Antibody Fv replacements against Bacillus subtilis CwlK

The site on CwlK, a peptidoglycan L-alanyl-D-glutamate endopeptidase from Bacillus subtilis, mixes aromatic rings with charged side chains across helices and loops. The chemical problem is to cover such a surface while compensating any polar groups that lose their water.

Target sequence: EWHSQNALQDMPVPSDLHPIVKQNADALKAAAANKGIDVVITEGFRSFKEQDELYKQGRTKKGNIVTYARGGESYHNYGLAIDFALQKKDGSIIWDMEYDGNQNGKSDWLEVVEIAKTLGFEWGGDWKRFKDYPHLEMIPN

Starting Fv: VH: QVQLVQSGAEVKKPGASVKVSCKAFGYTPGKPLIHWVRQAPGQGLEWVGWIHFQKGKTRYAQKFQGRVTMTRDTSISTAYMELSRLRSDDTAVYYCARADLGPVEVMESWGQGTMVTVSS VL: DIQMTQSPSSVSASVGDRVTIACQASQYIDDDLNWYQQRPGKAPQLLIYKASTLQSGVPSRFSGSGSGTDFTLTINSLQPEDFATYYCQQDYSDDYTFGGGTKLEIK

Structure prediction before any mutation:
Amino acid sequence: EWHSQNALQDMPVPSDLHPIVKQNADALKAAAANKGIDVVITEGFRSFKEQDELYKQGRTKKGNIVTYARGGESYHNYGLAIDFALQKKDGSIIWDMEYDGNQNGKSDWLEVVEIAKTLGFEWGGDWKRFKDYPHLEMIPN
Amino acid sequence: QVQLVQSGAEVKKPGASVKVSCKAFGYTPGKPLIHWVRQAPGQGLEWVGWIHFQKGKTRYAQKFQGRVTMTRDTSISTAYMELSRLRSDDTAVYYCARADLGPVEVMESWGQGTMVTVSS
Amino acid sequence: DIQMTQSPSSVSASVGDRVTIACQASQYIDDDLNWYQQRPGKAPQLLIYKASTLQSGVPSRFSGSGSGTDFTLTINSLQPEDFATYYCQQDYSDDYTFGGGTKLEIK
């Protein structure tokens, strides 16, 4: 019989993205670039401690609430998730899912998602409830 | 695997309230909805509602609006369902079940059930 | 609410038989239909989701089909452990509903 905290104590503590997730994040950026789309990873690995600090924002620390997950409750804490956005050539960040920067009549965001799915990522925009459009995760079998 | 363990059986009089707990154990990264489903003796399954475990947002079946309150304590990985103004036809086994947000959000893991008996 | 009607309410069968259980929704639910098995005294267990996808660990003798409003669960070559009550459940709407159940009994 396991508590979630006990199960996590028995695993190696992650300090970075899972190697396969890192490899596929790099492949995603490269494949998108071949289509004229610049992808930036806006969130990658986040430690349990960093997650707990982020959780405090808008509760015990000033700022807007930006997460509802405590340390160990997010796939980012296990190196299994990344968040992305688009980037213009001038370096500005694009969050607009309608943006068509490569001018092929298709959403750049959705083209990135298509590549990500081919690489084995699951997309938060496909979730039935509480969609998370920047979110990509990869849960190894 | 997530294991859900519920609080023990309760015997209540009509008009009272009951609060059932559901504690999660095991490796559980994810975005859980905790569902509550009840089953009167010899009867089928009836959905009561869900709570988004991390956000605390709830949705209740219309039949239970105004009588049910679902809460959670994220620090101890526990969800609660409280049913007030109990009547004899609330006698049932109450199950919690976890569904993770995703493209498919199904109740994969179930608690063992909590028998709530309401009798005069 | 979307009403889910199961038929038959009970069925008697022998080990090795093929059994089909029907579930009908009162309105269109795409393929947002799940099947659960409940053995006596136990919590329900997920068998099938999205009408036809077997949950991990579920034997291949179970299959599901259908879309829209009409769905079936089929059990080929019944085994002793399959004698249980089966429930369909829709998650198309935010107000989930279950069918009334089909009790599968040994003949």
């Amino acid at each position: 019989e396991w508590h979630s905290q006990n199960a996590l104590q028995d695993m190696p503590v992650p300090s970075d993205l899972h190697p396969i997730v890192k490899q596929n994040a790099d492949a995603l950026k490269a494949a998108a670039a071949n289509k004229g789309i610049d992808v930036v990873i806006t969130e990658g690995f986040r430690s349990f401690k960093e997650q707990d600090e982020l959780y405090k924002q808008g509760r015990t620390k000033k700022g807007n609430i930006v997460t509802y997950a405590r340390g160990g409750e997010s796939y980012h804490n296990y190196g299994l998730a990344i968040d992305f956005a688009l980037q213009k050539k001038d370096g500005s960040i694009i969050w607009d899912m309608e943006y068509d920067g490569n001018q092929n009549g298709k959403s750049d965001w959705l083209e990135v998602v298509e590549i990500a799915k081919t690489l084995g990522f699951e997309w938060g925009g496909d979730w039935k409830r509480f969609k998370d459009y920047p979110h990509l995760e990869m849960i190894p079998n | 695997q997530v294991q859900l363990v519920q609080s023990g059986a309760e015997v209540k009089k009509p008009g009272a309230s009951v609060k059932v707990s559901c504690k999660a154990f095991g490796y559980t990264p994810g975005k859980p909805l905790i569902h509550w489903v009840r089953q009167a003796p010899g009867q089928g399954l009836e959905w009561v509602g869900w709570i988004h475990f991390q956000k605390g947002k709830t949705r209740y079946a219309q039949k239970f609006q105004g009588r049910v309150t679902m809460t959670r304590d994220t620090s101890i990985s526990t969800a609660y369902m409280e049913l007030s103004r109990l009547r004899s036809d609330d006698t049932a086994v109450y199950y919690c079940a976890r569904a993770d947000l995703g493209p498919v959000e199904v109740m994969e893991s179930w608690g063992q059930g909590t028998m709530v008996t309401v009798s005069s | 609410d979307i009403q889910m009607t199961q038929s038959p309410s009970s069925v008697s069968a022998s080990v090795g038989d093929r059994v089909t259980i029907a579930c009908q929704a009162s309105q269109y639910i795409d393929d947002d239909l799940n099947w659960y098995q409940q053995r006596p005294g136990k919590a329900p267990q997920l068998l099938i989701y999205k009408a036809s996808t077997l949950q991990s660990g579920v034997p291949s003798r179970f299959s599901g089909s259908g879309s829209g409003t009409d769905f079936t669960l089929t059990i080929n070559s019944l085994q002793p452990e399959d004698f249980a009550t089966y429930y369909c459940q829709q998650d198309y709407s935010d107000d989930y509903t279950f069918g009334g159940g089909t009790k599968l009994e040994i003949k």

Numbering runs sequentially along each chain, with binder residues marked heavy or light. All structures and outcomes here are computed predictions, plausible but untested by experiment. Each round is made on, and compared with, the best design so far, called the incumbent.

Round 1. Variant heavy p.Thr28Ile, heavy p.Lys55Leu, light p.Tyr92Asp -> predicted affinity loss. Neither the starting design nor the variant can be placed reliably on the target, so contacts cannot explain the difference. Heavy CDR-H1 and CDR-H2 become more hydrophobic while light CDR-L3 trades a ring for a carboxylate, and these effects cannot be separated. The starting design remains the incumbent.

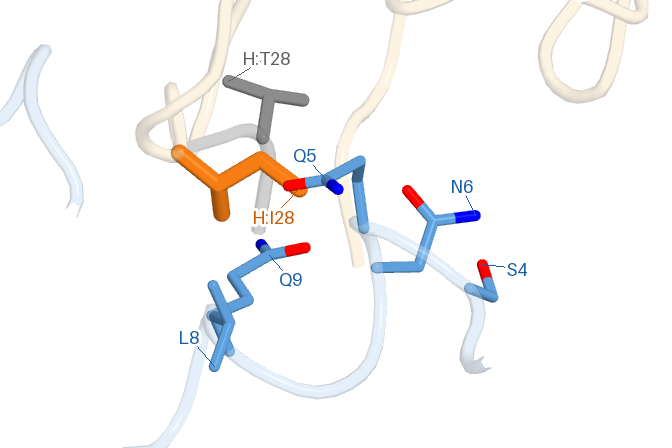
Heavy p.Thr28Ile, with the old side chain in gray, the new one in orange, and target residues including Gln5, Leu8 and Gln9 in blue. Throughout, dashed lines are the polar contacts of just the one model drawn; a bond that most other predictions lack is treated as absent in the text.

Round 2. In silico, heavy p.Tyr27Met, p.Gly102Trp and p.Pro103Arg should lower affinity for the target. CDR-H1 loses a ring, and bulky residues displace a Gly-Pro pair in CDR-H3. Such pairs often shape turns, so the loop may be disturbed, although neither design has a dependable binding mode to confirm it. The replacements are dropped.

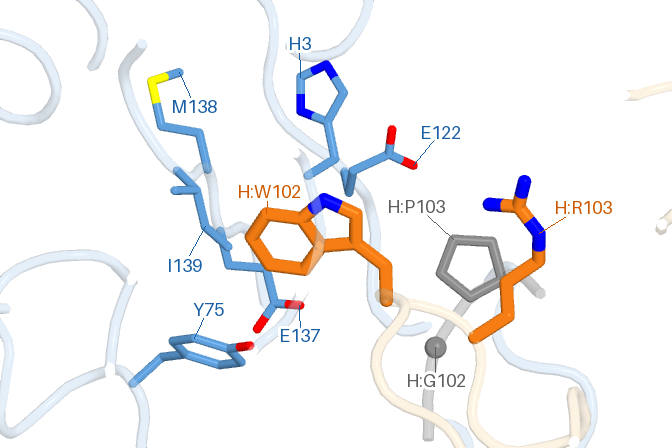
Heavy p.Gly102Trp and p.Pro103Arg near target His3, Tyr75, Glu122 and Glu137, with the old binder laid onto the new pose.

Round 3. With heavy p.Gln54His, this binder is predicted to grip the target about the same. An amide in CDR-H2 becomes an imidazole, another polar group able to donate and accept hydrogen bonds. Placement is uncertain before and after, so the tie says little about this position. The incumbent stays.

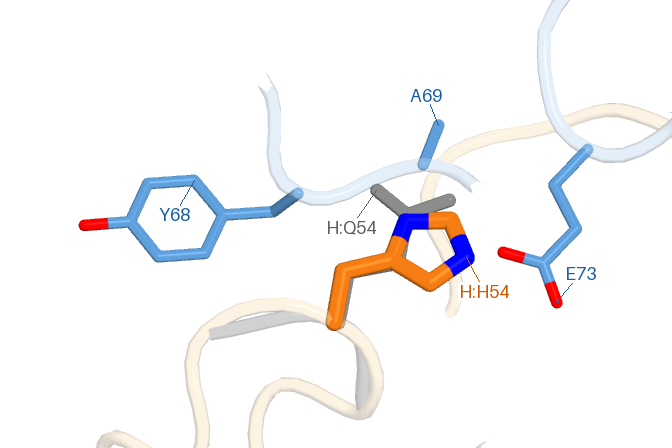
Heavy p.Gln54His with target Tyr68, Ala69 and Glu73.

Round 4. Variant heavy p.Lys55Ile, heavy p.Ala99Thr, light p.Tyr96Phe -> slight predicted affinity gain. A credible pose now emerges. Heavy Ile55 in CDR-H2 rests against target Tyr68 and Phe130, a reasonable setting for a branched hydrocarbon. Light Phe96 in CDR-L3 lies against target Arg129, while heavy Thr99 in CDR-H3 makes no lasting contact. No single replacement can take the credit, and all three pass into the new incumbent.

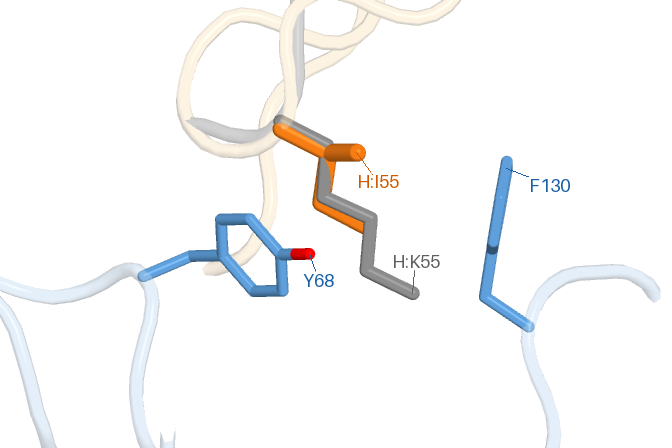
Heavy p.Lys55Ile with target Tyr68 and Phe130.

Round 5. In silico, heavy p.Lys31Glu should not appreciably alter affinity for the target. This CDR-H1 residue leans on target Trp127 with either charge, though the glutamate sits near the like charge of target Asp132. Heavy Gln1 gains contact with target Ala7, and heavy Gln3 and Phe25 with target Trp2, while heavy Leu101 leaves target Arg129. These changes may cancel. The incumbent keeps its lysine.

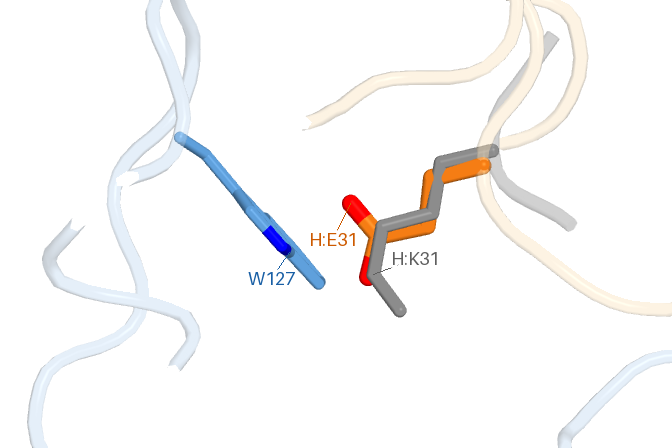
Heavy p.Lys31Glu with target Trp127.

Round 6. With heavy p.Gln54Met and light p.Phe96Trp, this binder is expected to grip the target less well. In the incumbent, heavy Gln54 contacts target Tyr68 and light Phe96 contacts target Arg129, whereas the variant has no trustworthy pose. Either the loss of the amide or the added bulk of the indole could be responsible. Neither replacement is kept.

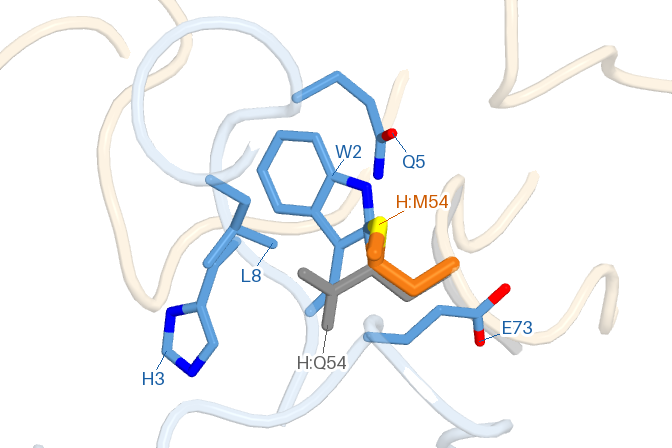
Heavy p.Gln54Met near target Trp2, His3, Gln5 and Glu73, with the old binder superposed on the new pose.

Round 7. Variant heavy p.Lys31Phe, heavy p.Phe53Tyr -> predicted affinity gain. Heavy Phe31 keeps the lysine's contact with target Trp127, now pairing ring with ring. Heavy Tyr53 in CDR-H2 grazes target Glu73, where the phenylalanine had no consistent partner. Elsewhere, heavy Glu105 gains a hydrogen bond to the backbone of target Lys128 and settles against target Arg129. Both aromatic packing and this CDR-H3 adjustment may contribute, and the two replacements enter the incumbent together.

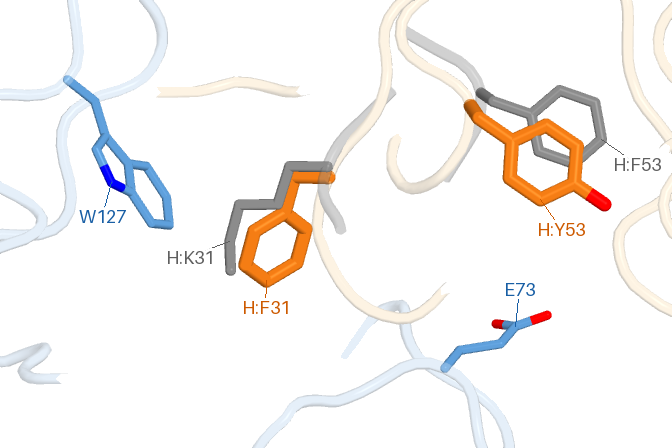
Heavy p.Lys31Phe and p.Phe53Tyr with target Glu73 and Trp127.

Round 8. In silico, heavy p.Pro29Val and p.Glu108Ile should lower affinity for the target. Heavy Pro29 in CDR-H1 nestles among target Leu8, Ser74, Tyr75 and Tyr78, while heavy Glu108 in CDR-H3 has no regular target partner. The variant loses its defined pose. Valine may fit that patch less well than the proline ring, but an indirect effect of removing the glutamate is also possible. The incumbent stands.

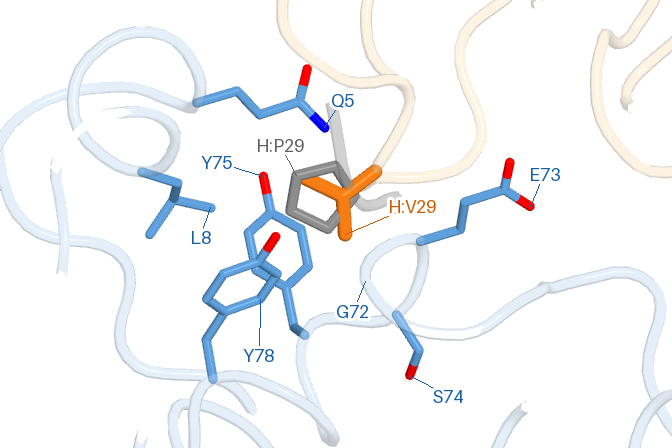
Heavy p.Pro29Val with target residues including Leu8, Ser74, Tyr75 and Tyr78.

Round 9. With heavy p.Pro29His, p.Tyr53Lys and p.Asp100Glu, this binder is predicted to grip the target far worse. The set puts at risk the proline's packing, the glancing contact of heavy Tyr53 with target Glu73, and a hydrogen bond from heavy Asp100 in CDR-H3 to target Gln5. Even one extra methylene can misalign such a bond, but the variant cannot be placed with confidence and the cause is unresolved. All three are discarded.

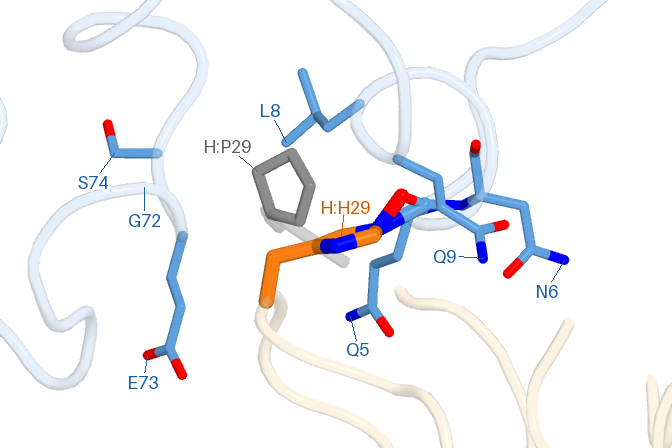
Heavy p.Pro29His with target residues including Gln5, Leu8, Glu73 and Ser74.

Round 10. Variant heavy p.Gln54Ile -> large predicted affinity loss. Heavy Gln54 lies against target Tyr68, and this replacement alone leaves the complex without a reliable pose. Isoleucine removes the amide and branches close to the backbone, so the likely problem is shape, lost polarity or both. A neighbouring aromatic ring does not make every hydrophobic residue suitable. Glutamine stays.

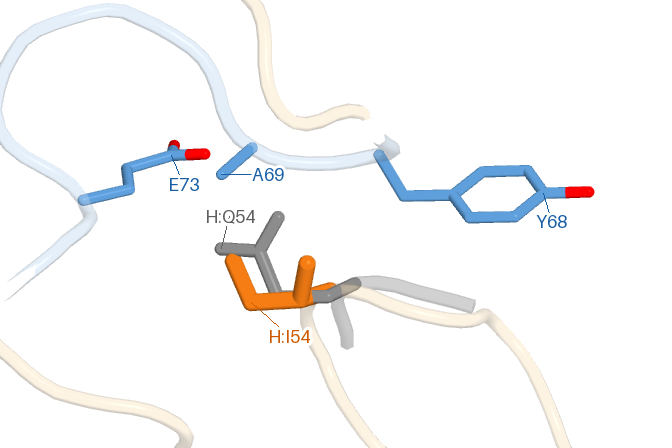
Heavy p.Gln54Ile with target Tyr68, Ala69 and Glu73.

Round 11. In silico, heavy p.Glu105Trp and light p.Asp91Trp should sharply lower affinity for the target. Heavy Glu105 in CDR-H3 lies along target Lys128 and Arg129, hydrogen bonds to their backbone and forms a salt bridge with the arginine. Light Asp91 in CDR-L3 bonds to both through its own backbone and pairs with the lysine's charge. Bulky, neutral indoles cannot supply these salt bridges, which plausibly explains why no clear pose survives. The incumbent retains both acids.

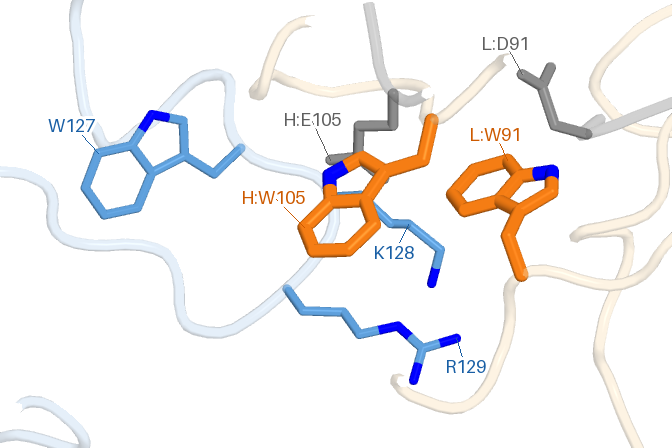
Heavy p.Glu105Trp and light p.Asp91Trp with target Trp127, Lys128 and Arg129.

Round 12. With heavy p.Gln54Leu and p.Glu105Pro, the modelled grip on the target is much weaker. Leucine replaces the amide beside target Tyr68. Proline removes the carboxylate that engages target Lys128 and Arg129, and also constrains the CDR-H3 backbone. The binding mode becomes uncertain, and either change could account for that. Neither is carried forward.

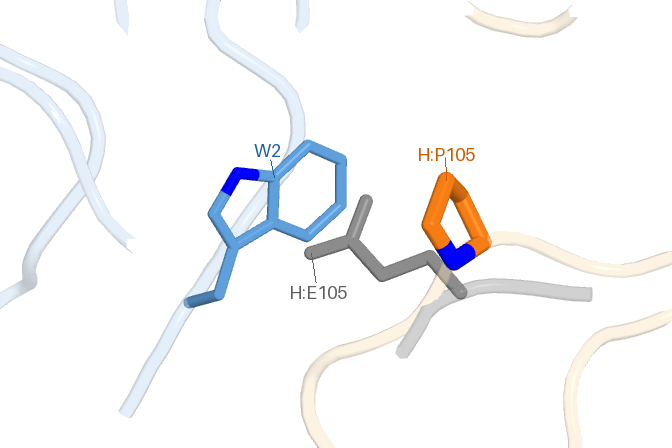
Heavy p.Glu105Pro near target Trp2, with the old binder laid onto the new pose.

Round 13. Variant heavy p.Pro29Tyr, p.Gln54Trp, p.Lys57Tyr -> approximate parity in predicted affinity. The pose shifts. Heavy Tyr29 keeps target Tyr75 and Tyr78, exchanges Leu8 and Ser74 for Met11, and hydrogen bonds through its backbone to Tyr75. Heavy Trp54 meets target Glu73 instead of Tyr68, while heavy Tyr57 in CDR-H2 retains target Phe130 and adds packing and a hydrogen bond with Tyr68. Heavy Gln3 and Phe25 reach target His3 and Trp2, respectively. In return, heavy Phe31 leaves target Trp127, and the hydrogen bonds from heavy Thr74 to target Arg70 and heavy Gly102 to target Lys128 disappear. The trade appears even, and the incumbent is unchanged.

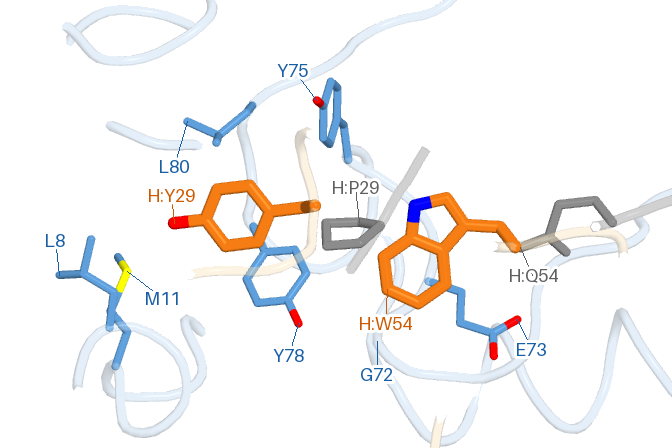
Heavy p.Pro29Tyr and p.Gln54Trp with target residues including Met11, Glu73, Tyr75 and Tyr78.

Round 14. In silico, heavy p.Gly30Phe, heavy p.Ile55Glu and light p.Tyr49Gln should lower affinity for the target. Heavy Gly30 in CDR-H1 shares a backbone hydrogen bond with target Glu73, a close approach that a ring might obstruct. Glutamate brings charge to the place where heavy Ile55 covers target Tyr68 and Phe130. Light Tyr49, in the framework, has no persistent target contact. The variant lacks a settled pose to test these readings, and it is set aside.

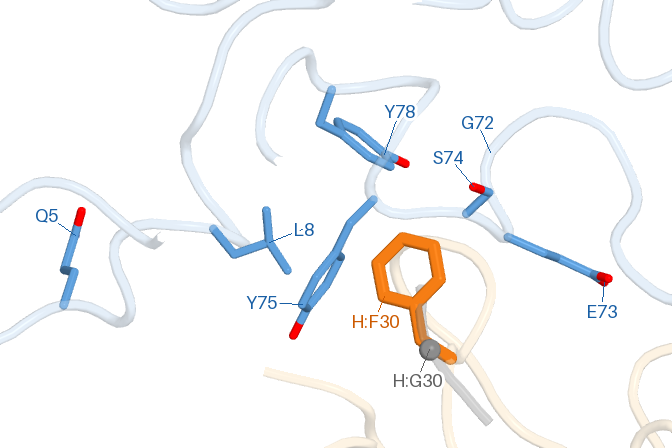
Heavy p.Gly30Phe with target residues including Gly72, Glu73, Ser74 and Tyr75.

Round 15. With heavy p.Met107Phe, this binder is predicted to grip the target better. Neither side chain at this CDR-H3 position steadily touches the target. Heavy Leu101 gains contact with target Trp127, yet heavy Glu105 loses its hydrogen bonds to the backbone of target Lys128 and Arg129, and light Asp91 loses its backbone bond to target Lys128. These contacts do not readily explain the gain, though the ring may support the loop from within. The replacement joins the incumbent.

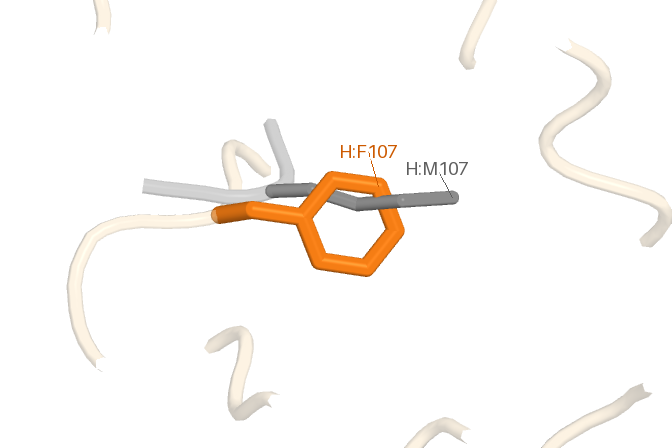
Heavy p.Met107Phe, with no target residue close enough to be drawn.

Round 16. Variant heavy p.Pro32Ser -> predicted affinity gain. This CDR-H1 position has no stable target contact before or after, and heavy Leu101 gives up its contact with target Trp127. Releasing the proline's backbone constraint may let the loop settle more comfortably, but the contacts themselves offer no explanation. Serine is kept.

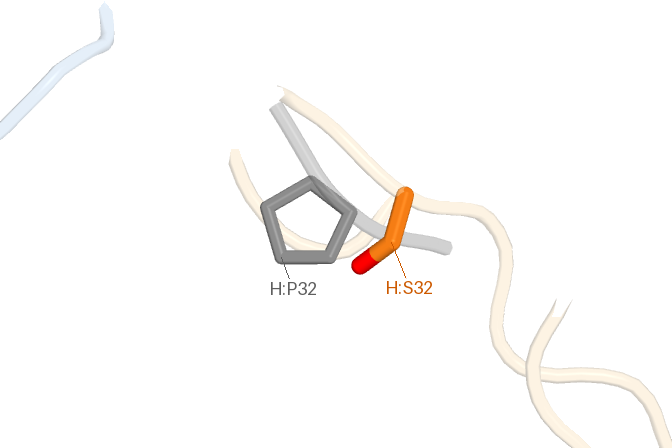
Heavy p.Pro32Ser, with no target residue near enough to be shown.

The best design overall carries heavy p.Lys31Phe, p.Pro32Ser, p.Phe53Tyr, p.Lys55Ile, p.Ala99Thr and p.Met107Phe, with light p.Tyr96Phe. It is predicted to bind far better than the start, although confidence in its interface is only moderate.

Final Fv: VH: QVQLVQSGAEVKKPGASVKVSCKAFGYTPGFSLIHWVRQAPGQGLEWVGWIHYQIGKTRYAQKFQGRVTMTRDTSISTAYMELSRLRSDDTAVYYCARTDLGPVEVFESWGQGTMVTVSS VL: DIQMTQSPSSVSASVGDRVTIACQASQYIDDDLNWYQQRPGKAPQLLIYKASTLQSGVPSRFSGSGSGTDFTLTINSLQPEDFATYYCQQDYSDDFTFGGGTKLEIK

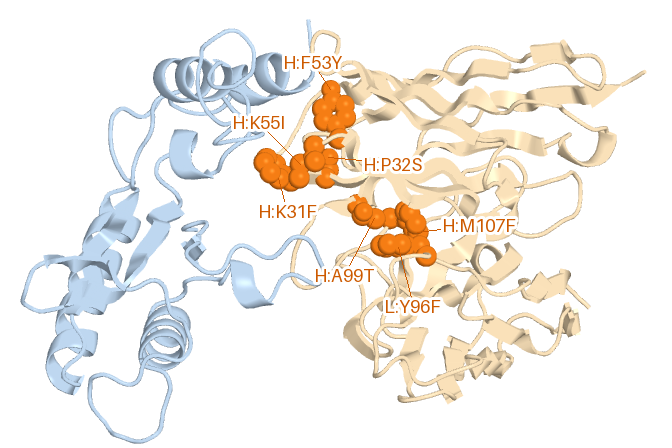
The whole final complex, with the target in pale blue, the binder in pale orange, and side chains that differ from the start as orange spheres.

The predictions favor carboxylates around target Lys128 and Arg129. Light Asp32 and Asp91 form salt bridges with the lysine, and heavy Glu105 and light Asp94 with the arginine, which also rests against light Phe96. The backbones of heavy Gly102, light Asp91 and light Ser93 add hydrogen bonds to this basic loop.

On the aromatic surface, they favor rings and hydrocarbon packing. Heavy Trp50, His52, Ile55, Lys57 and Leu101 surround target Phe130. Heavy Phe31, Gln54 and Ile55 cover target Tyr68, with the phenylalanine now beside target Tyr68 and Ala69 rather than Trp127. Heavy Tyr27 meets target Leu8 and Gly72, and heavy Pro29 meets target Tyr75 and Tyr78. Hydrogen bonds link heavy Gly30 to target Glu73 and heavy Thr74 to target Arg70. Away from direct contact, heavy Phe107 and Ser32 each improve predicted affinity as single replacements, perhaps by shaping their loops.

The clearest thing to avoid is isoleucine at heavy position 54. Methionine and leucine there also appear in losing sets, while histidine and tryptophan appear only in ties, so glutamine remains the choice. On the less specific evidence of combined replacements, the predictions also favor keeping proline at heavy 29, glycine at heavy 30, uncharged isoleucine at heavy 55, and the acids at heavy 105 and light 91.